# Shaping a minibinder against ribonuclease VapC

The target is VapC, a ribonuclease of the kind found in toxin–antitoxin systems.

Target sequence: MSDYYVLDACALIAFLNDEAGADVVEELLRKSNHQEPNLFLHRLNLLEVYYGIYREVGPEISEQTLEKIRALPVTEVTEITQEVFLEAGRLKATYRLSLADSIAAAEAKVRGASLVTADHHEFDLIATREDIAFRWIR

Its binding site is mostly helical. The target's F15, L16, L29, A71, L72 and P73 form a hydrophobic patch, bordered by acidic D18, D23, E26 and E67 and basic R30 and K68.

The 88-residue binder meets this site mainly through its second helix, with further contacts from the third helix and the loop after it.

Starting sequence: MPEEEKRLRMYAETEEELKALLAEVEGEPDSPEQEAEIRAIRRSIRFLRVNADSGTPLKKVYEIYFKPGNPFERIKAVFEEVLDKYGV

The two are predicted to dock like this:
């Protein structure tokens, strides 16, 4: 059985910026080339990457980076399904999560996927209390 | 040379040349421009590794994703040198 993964923005940024944990994200990407779609990124989390890069180096480089990301073996999730909507809402209301982190965590839960993240500040409590799998990159 | 072996060799040579460029740039004086170039080289190496596994030709990766709007001339020169060497 293939494992399924959801990337959050910080995991993708770690890959893009060669930060600690980048090797973990790279290996997931390389393995995804050889199998059915198993690595997901919600459009809202991609939006976080976009405006983060925009802020640092401007719109032209950010748009180019977006095109590079879309060429990676990652499935962009463009919908908020009813299941994800309700679960993200519950997580957002229960914990101090950003909207985008709530979507990423809800996507992971609904898909039975591991959330790929470095964000211990946001997710450590959730990891102990929720039935959500985590793949920590650092 | 079979086409797949040539494709993989082109990626390997590009990565090798980017690693050499990285070492060169890391030896230059510290500056925001130097740091940006180091990050861009490292990012390029990571994208190459992922794309080598995808079956995509190096020329396509360069012309679509690395060449347009790229301010890092030395990075572009590495790609162009490898492409020229293989007559692609």
């Amino acid at each position: 059985m293939s494992d399924y993964y959801v990337l959050d923005a910080c995991a993708l940024i770690a890959f893009l910026n060669d930060e600690a944990g980048a090797d973990v994200v790279e290996e997931l990407l390389r393995k995804s080339n050889h199998q059915e779609p198993n690595l997901f990124l919600h459009r809202l989390n991609l939006l976080e990457v976009y405006y983060g890069i925009y802020r640092e180096v401007g719109p032209e480089i950010s748009e180019q980076t977006l095109e590079k990301i879309r060429a990676l073996p990652v499935t962009e999730v463009t919908e908020i399904t009813q299941e994800v909507f309700l679960e993200a809402g519950r997580l957002k209301a229960t914990y101090r999560l950003s909207l985008a982190d709530s979507i990423a965590a809800a996507e992971a839960k609904v898909r039975g996927a591991s959330l790929v993240t470095a964000d211990h500040h946001e997710f450590d409590l959730i990891a102990t209390r929720e039935d959500i799998a985590f793949r920590w990159i650092r | 040379m079979p086409e797949e072996e040539k494709r993989l060799r082109m990626y390997a040579e590009t990565e090798e040349e980017l690693k050499a460029l990285l070492a060169e740039v890391e030896g230059e004086p510290d500056s925001p421009e130097q740091e940006a170039e180091i990050r861009a080289i490292r990012r390029s190496i990571r994208f190459l590794r992922v794309n080598a596994d995808s079956g995509t030709p190096l020329k396509k990766v360069y012309e679509i994703y690395f060449k347009p709007g790229n301010p890092f001339e030395r990075i572009k020169a590495v790609f162009e040198e490898v492409l020229d060497k293989y007559g692609v």

Each trial makes one or more swaps in the template, the best binder so far. All structures and changes in binding here come from computation, not experiment.

## The hydrophobic patch and its rim

What does S54M do in the binder's second helix? The modelled interaction gets much stronger. Serine only grazes the target's N33, whereas methionine lies against H34, A71, L72 and P73. Its long nonpolar chain probably covers surface that serine cannot reach, outweighing losses such as a hydrogen bond from the binder's V50 to the target's N33. This variant becomes the template.

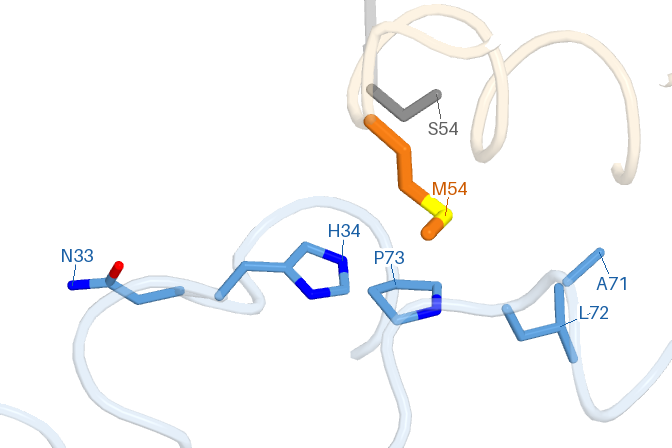
S54M beside target N33, H34, A71, L72 and P73, with the old side chain gray, the new one orange and target residues blue. Dashes in these pictures mark polar contacts in a single prediction; only those that persist from model to model count as bonds in the text.

How does Q34N+Y65L+K67P fare, spanning the second helix, third helix and loop? It is predicted to bind better and is carried forward. Binder position 34 has no lasting contact either way. Leucine 65 only brushes the target's K68, where tyrosine rested, and proline 67 stays against the target's Q64 but gives up lysine's salt bridge to E67. These contacts do not explain the gain, and no single swap can take the credit.

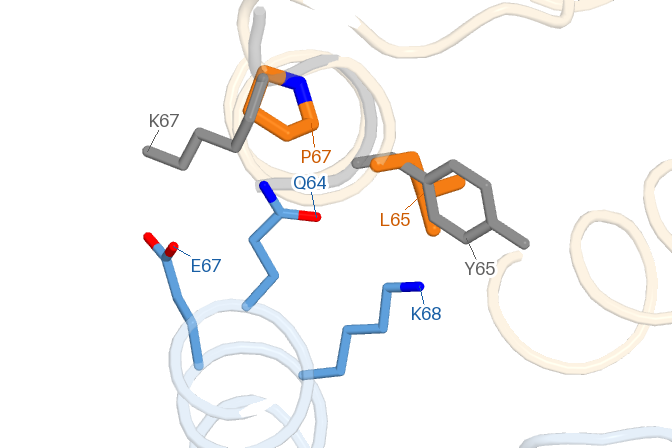
K67P and Y65L with target Q64, E67 and K68.

Does the second helix suit the added charge of N51D? The swap is computed to be unfavorable and is dropped. Asparagine skims the target's A71, and aspartate skims both A71 and L72. A carboxylate beside these nonpolar residues may shed water without finding a partner in return.

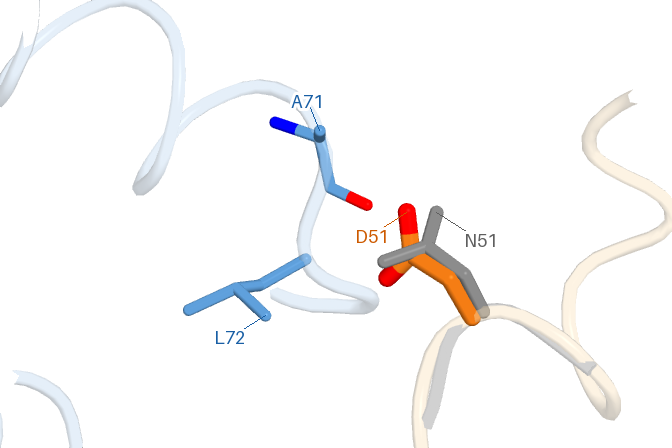
N51D with target A71 and L72.

## The middle of the site and its acidic edge

What follows from R46F+I64K+P67Q? The variant comes out far behind in the prediction and cannot be placed reliably on the target. In the template, R46 forms salt bridges with the target's D18, D23 and E26, while I64 leans on the target's E67 and K68, and P67 on its Q64. Phenylalanine cannot make those bridges, a plausible cause, though the other swaps may contribute.

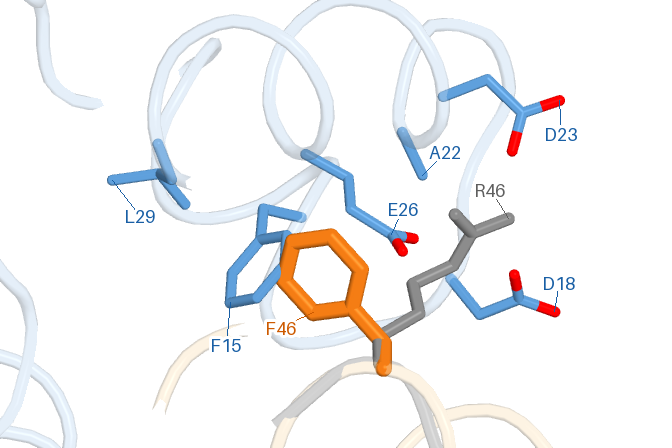
R46F laid onto the earlier design's pose, among target F15, D18, A22, D23, E26 and L29.

And R39A+F47D+L65S? It is predicted to bind far worse, with no trustworthy bound arrangement. The template's R39 hydrogen-bonds to the backbone of target N17, its F47 rests on target K68, A71 and L72, and its L65 grazes K68. Putting an acid where a ring covered nonpolar surface looks costly, but this trial cannot separate the swaps.

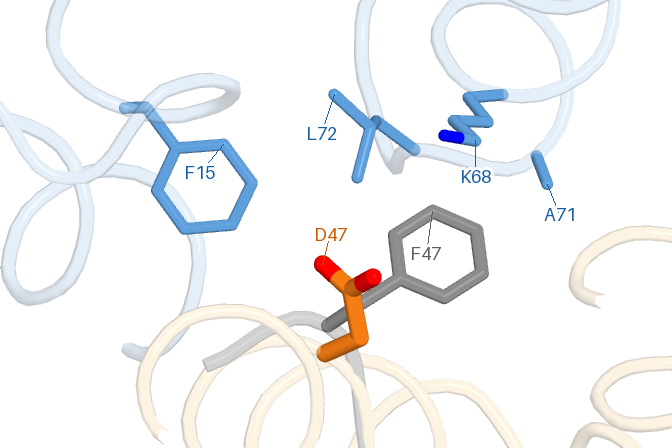
F47D overlaid on the earlier design's pose, with target F15, K68, A71 and L72.

Where does R43L+R46Y+I64E lead? The modelled interaction gets much weaker, and the binder's placement is again uncertain. The swaps replace R43, which lay against the target's L16 and N17, along with the salt-bridging R46 and nonpolar I64. Both variants lacking R46 also change binder position 64, so blaming the lost arginine remains an inference. None of these three combinations is kept.

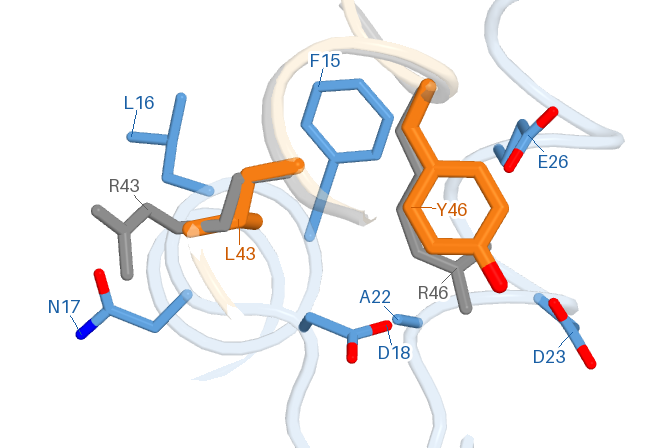
R46Y and R43L set on the earlier design's pose, near target F15, L16, N17, D18, D23 and E26.

What if R49Q takes a charge off the second helix? This is computed to be strongly unfavorable, so arginine stays. R49 forms a salt bridge with the target's E26 while lying against the like-charged R30. Glutamine keeps the R30 contact but loses the bridge, suggesting that the attraction matters much more than the nearby repulsion.

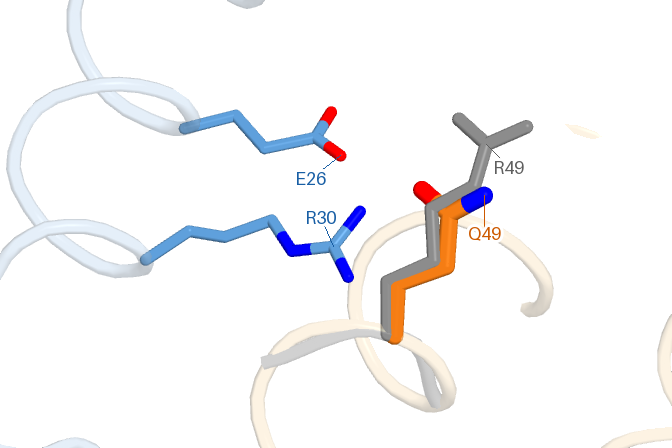
R49Q with target E26 and R30.

How about R43A, on the same helix? It comes out ahead in the prediction and joins the template. Arginine pressed against the target's L16 and N17, whereas alanine only brushes F15, L16 and D18. Meanwhile the binder's R42 gains a salt bridge to target D18, and its R39 trades the N17 hydrogen bond for contact with D18. Removing a bulky cation may let these neighbors settle around the acid.

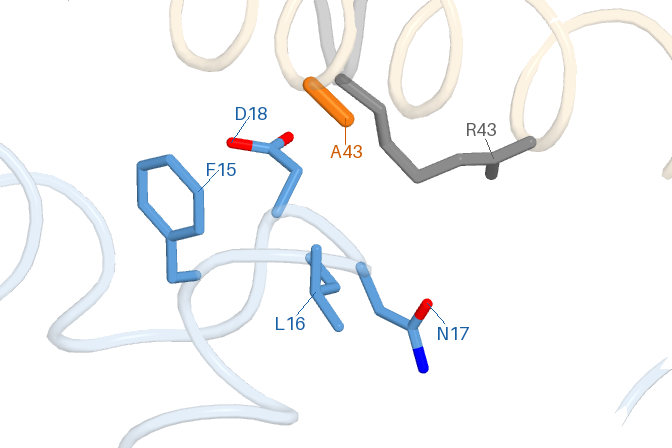
R43A with target F15, L16, N17 and D18.

## Along the second helix and around it

What comes of F47V+M54L+I64T? The variant is predicted to bind much worse and is set aside. Valine 47 loses the ring's contacts with the target's K68 and L72 and hardly reaches F15. Leucine 54 meets the target's H34 and P73 instead of A71, L72 and P73, and threonine 64 lets go of the target's E67 and K68. The binder's R39 and R42 also lose interactions with target D18. Thinner packing is a likely cause, with each swap's share unresolved.

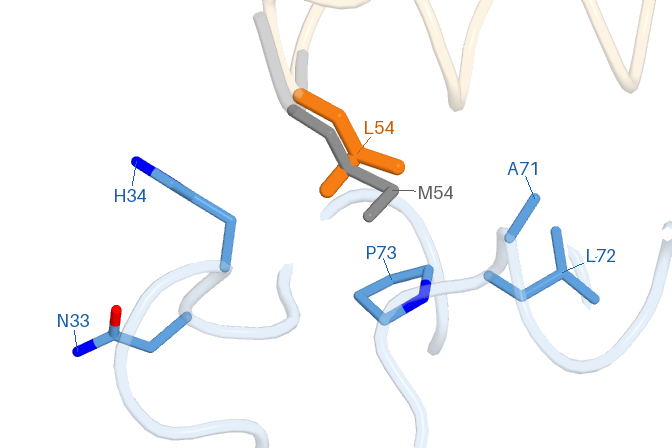
M54L, from the combined swaps, with target N33, H34, A71, L72 and P73.

Does I45L, also in the second helix, matter? Predicted binding is about the same, and the template stands. Neither side chain holds a contact with the target, and shifts elsewhere, including loss of the bridge from binder R42 to target D18, have no clear net effect.

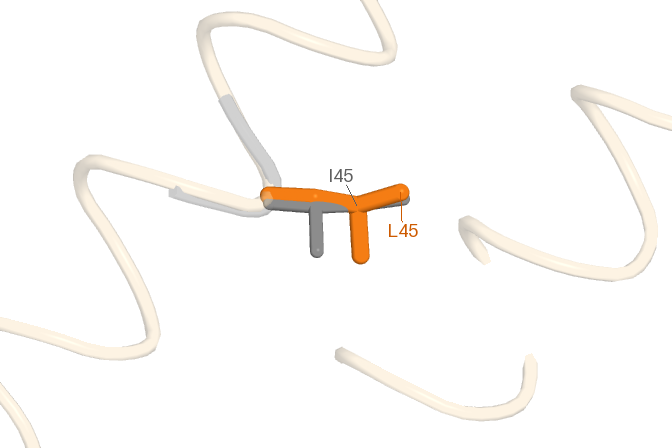
I45L, with no target residue near enough to draw.

What happens when R39K exchanges one cation for another? The modelled interaction holds level, and the swap is not adopted. Lysine lies against the target's D18 as arginine did and adds a hydrogen bond to its backbone, while the binder's R42 loses its bridge there. The changes may offset each other.

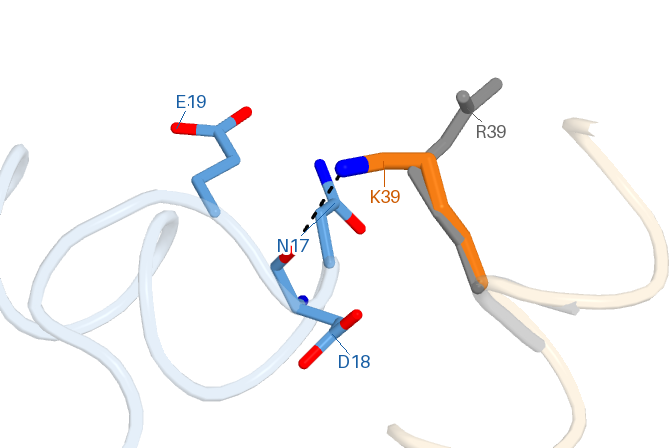
R39K with target N17, D18 and E19.

What does M54L do alone? It comes out about even in the prediction, so methionine remains. Leucine keeps contact with the target's P73 but not A71 or L72, which apparently suffices. The large loss from F47V+M54L+I64T therefore probably arises from the other swaps or from the combination.

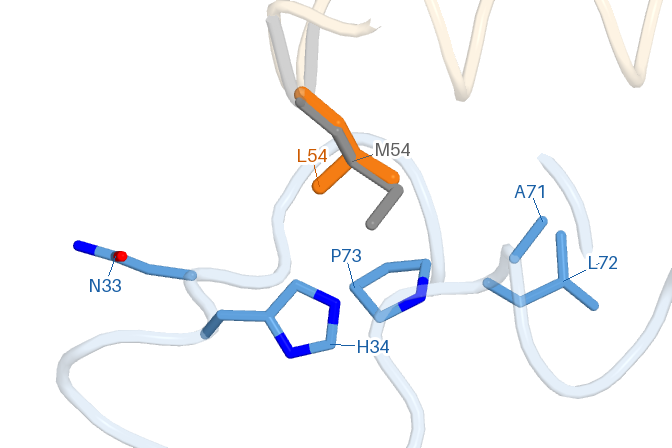
M54L with target N33, H34, A71, L72 and P73.

How does A20E+S44A+N70S compare, spread over the first helix, second helix and loop? Computed binding is essentially unchanged, and so is the template. None of these positions steadily touches the target before or after, which probably explains the tolerance.

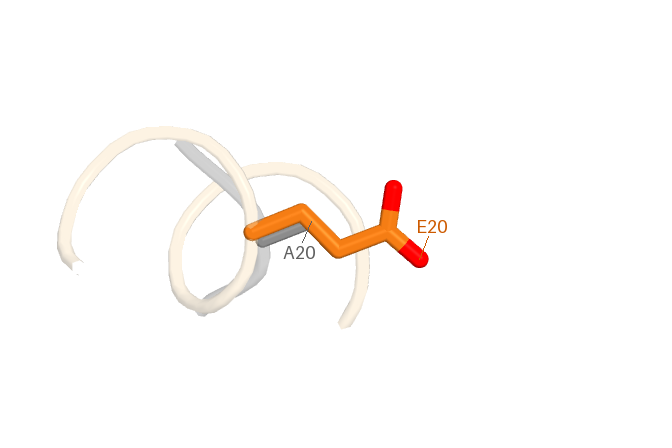
A20E, with no target residue within drawing range.

Can leucine stand in for the second helix's ring, as in F47L? The modelled interaction gets weaker, and phenylalanine is retained. The ring sits against the target's K68 and L72, whereas leucine only skims those residues and F15. The binder's R39 also slips off target D18. Being hydrophobic seems insufficient here without the ring's reach and breadth.

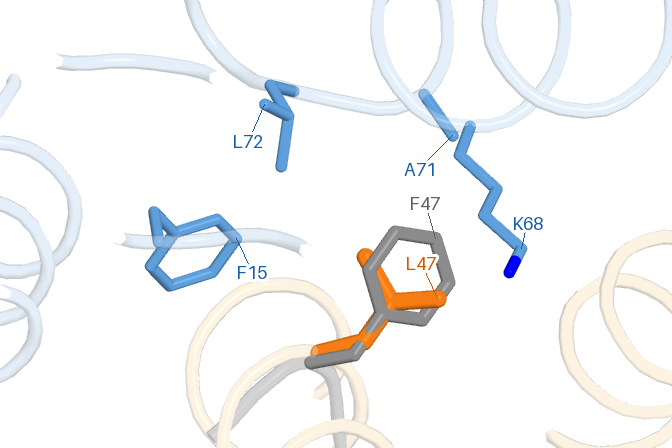
F47L with target F15, K68, A71 and L72.

## The loop and the margins of the interface

What does P67Y bring to the loop? Predicted binding hardly moves, and proline stays. Proline's packing against the target's Q64 gives way to backbone hydrogen bonds to that residue from the binder's Y67, I64 and L65. Extra hydrogen bonds need not help, perhaps because they replace bonds to water.

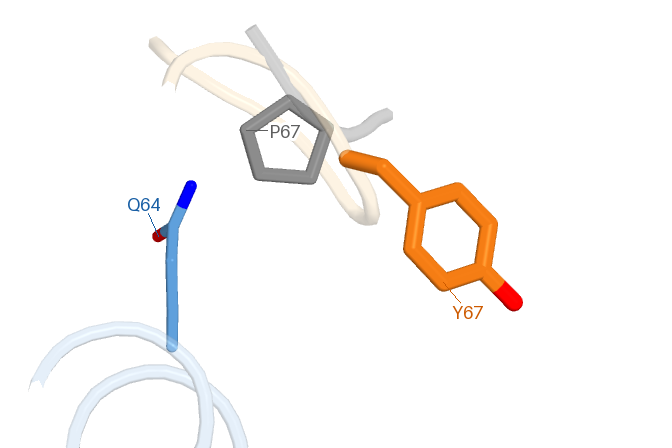
P67Y with target Q64.

And I45M, back on the second helix? It is computed to be roughly neutral and is not kept. Like isoleucine and leucine, methionine finds no stable target contact here. The binder's R46 gains packing with target D23, while its R39 and R42 lose interactions with D18.

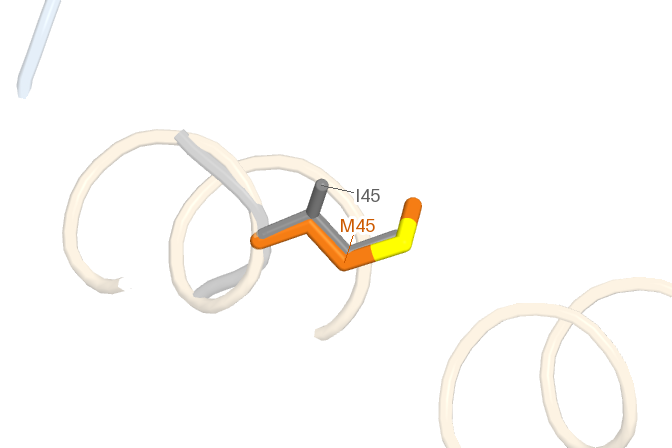
I45M, with no target residue close enough to show.

## What the target wants

The best design carries Q34N+R43A+S54M+Y65L+K67P and is predicted to bind far better than the start.

Final sequence: MPEEEKRLRMYAETEEELKALLAEVEGEPDSPENEAEIRAIRASIRFLRVNADMGTPLKKVYEILFPPGNPFERIKAVFEEVLDKYGV

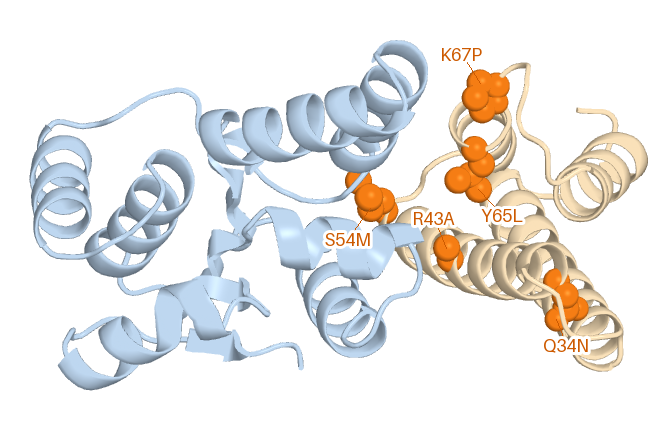
The final complex, with the target pale blue, the binder pale orange and side chains that differ from the start as orange spheres.

The predictions favor a helix that pairs with the target's charges while covering its hydrophobic patch. Binder positions 46 and 49 suit arginine, the first facing target D18, D23 and E26 and the second E26, though only R49 is tested alone. The binder's R42 and D53 add bridges to target D18 and R30 respectively, and its V50 rests on the patch, but these three are never varied.

For packing, the predictions favor phenylalanine at binder position 47 and a sizable nonpolar chain, methionine or leucine, at 54. Alanine is preferred to arginine at 43, and isoleucine at 64 seems worth keeping, on evidence from combined swaps only. Position 39 accepts arginine or lysine, and 67 proline or tyrosine. The changes to avoid are an acid beside the patch at 51, a smaller side chain at 47, and loss of the positive charges facing the target's E26.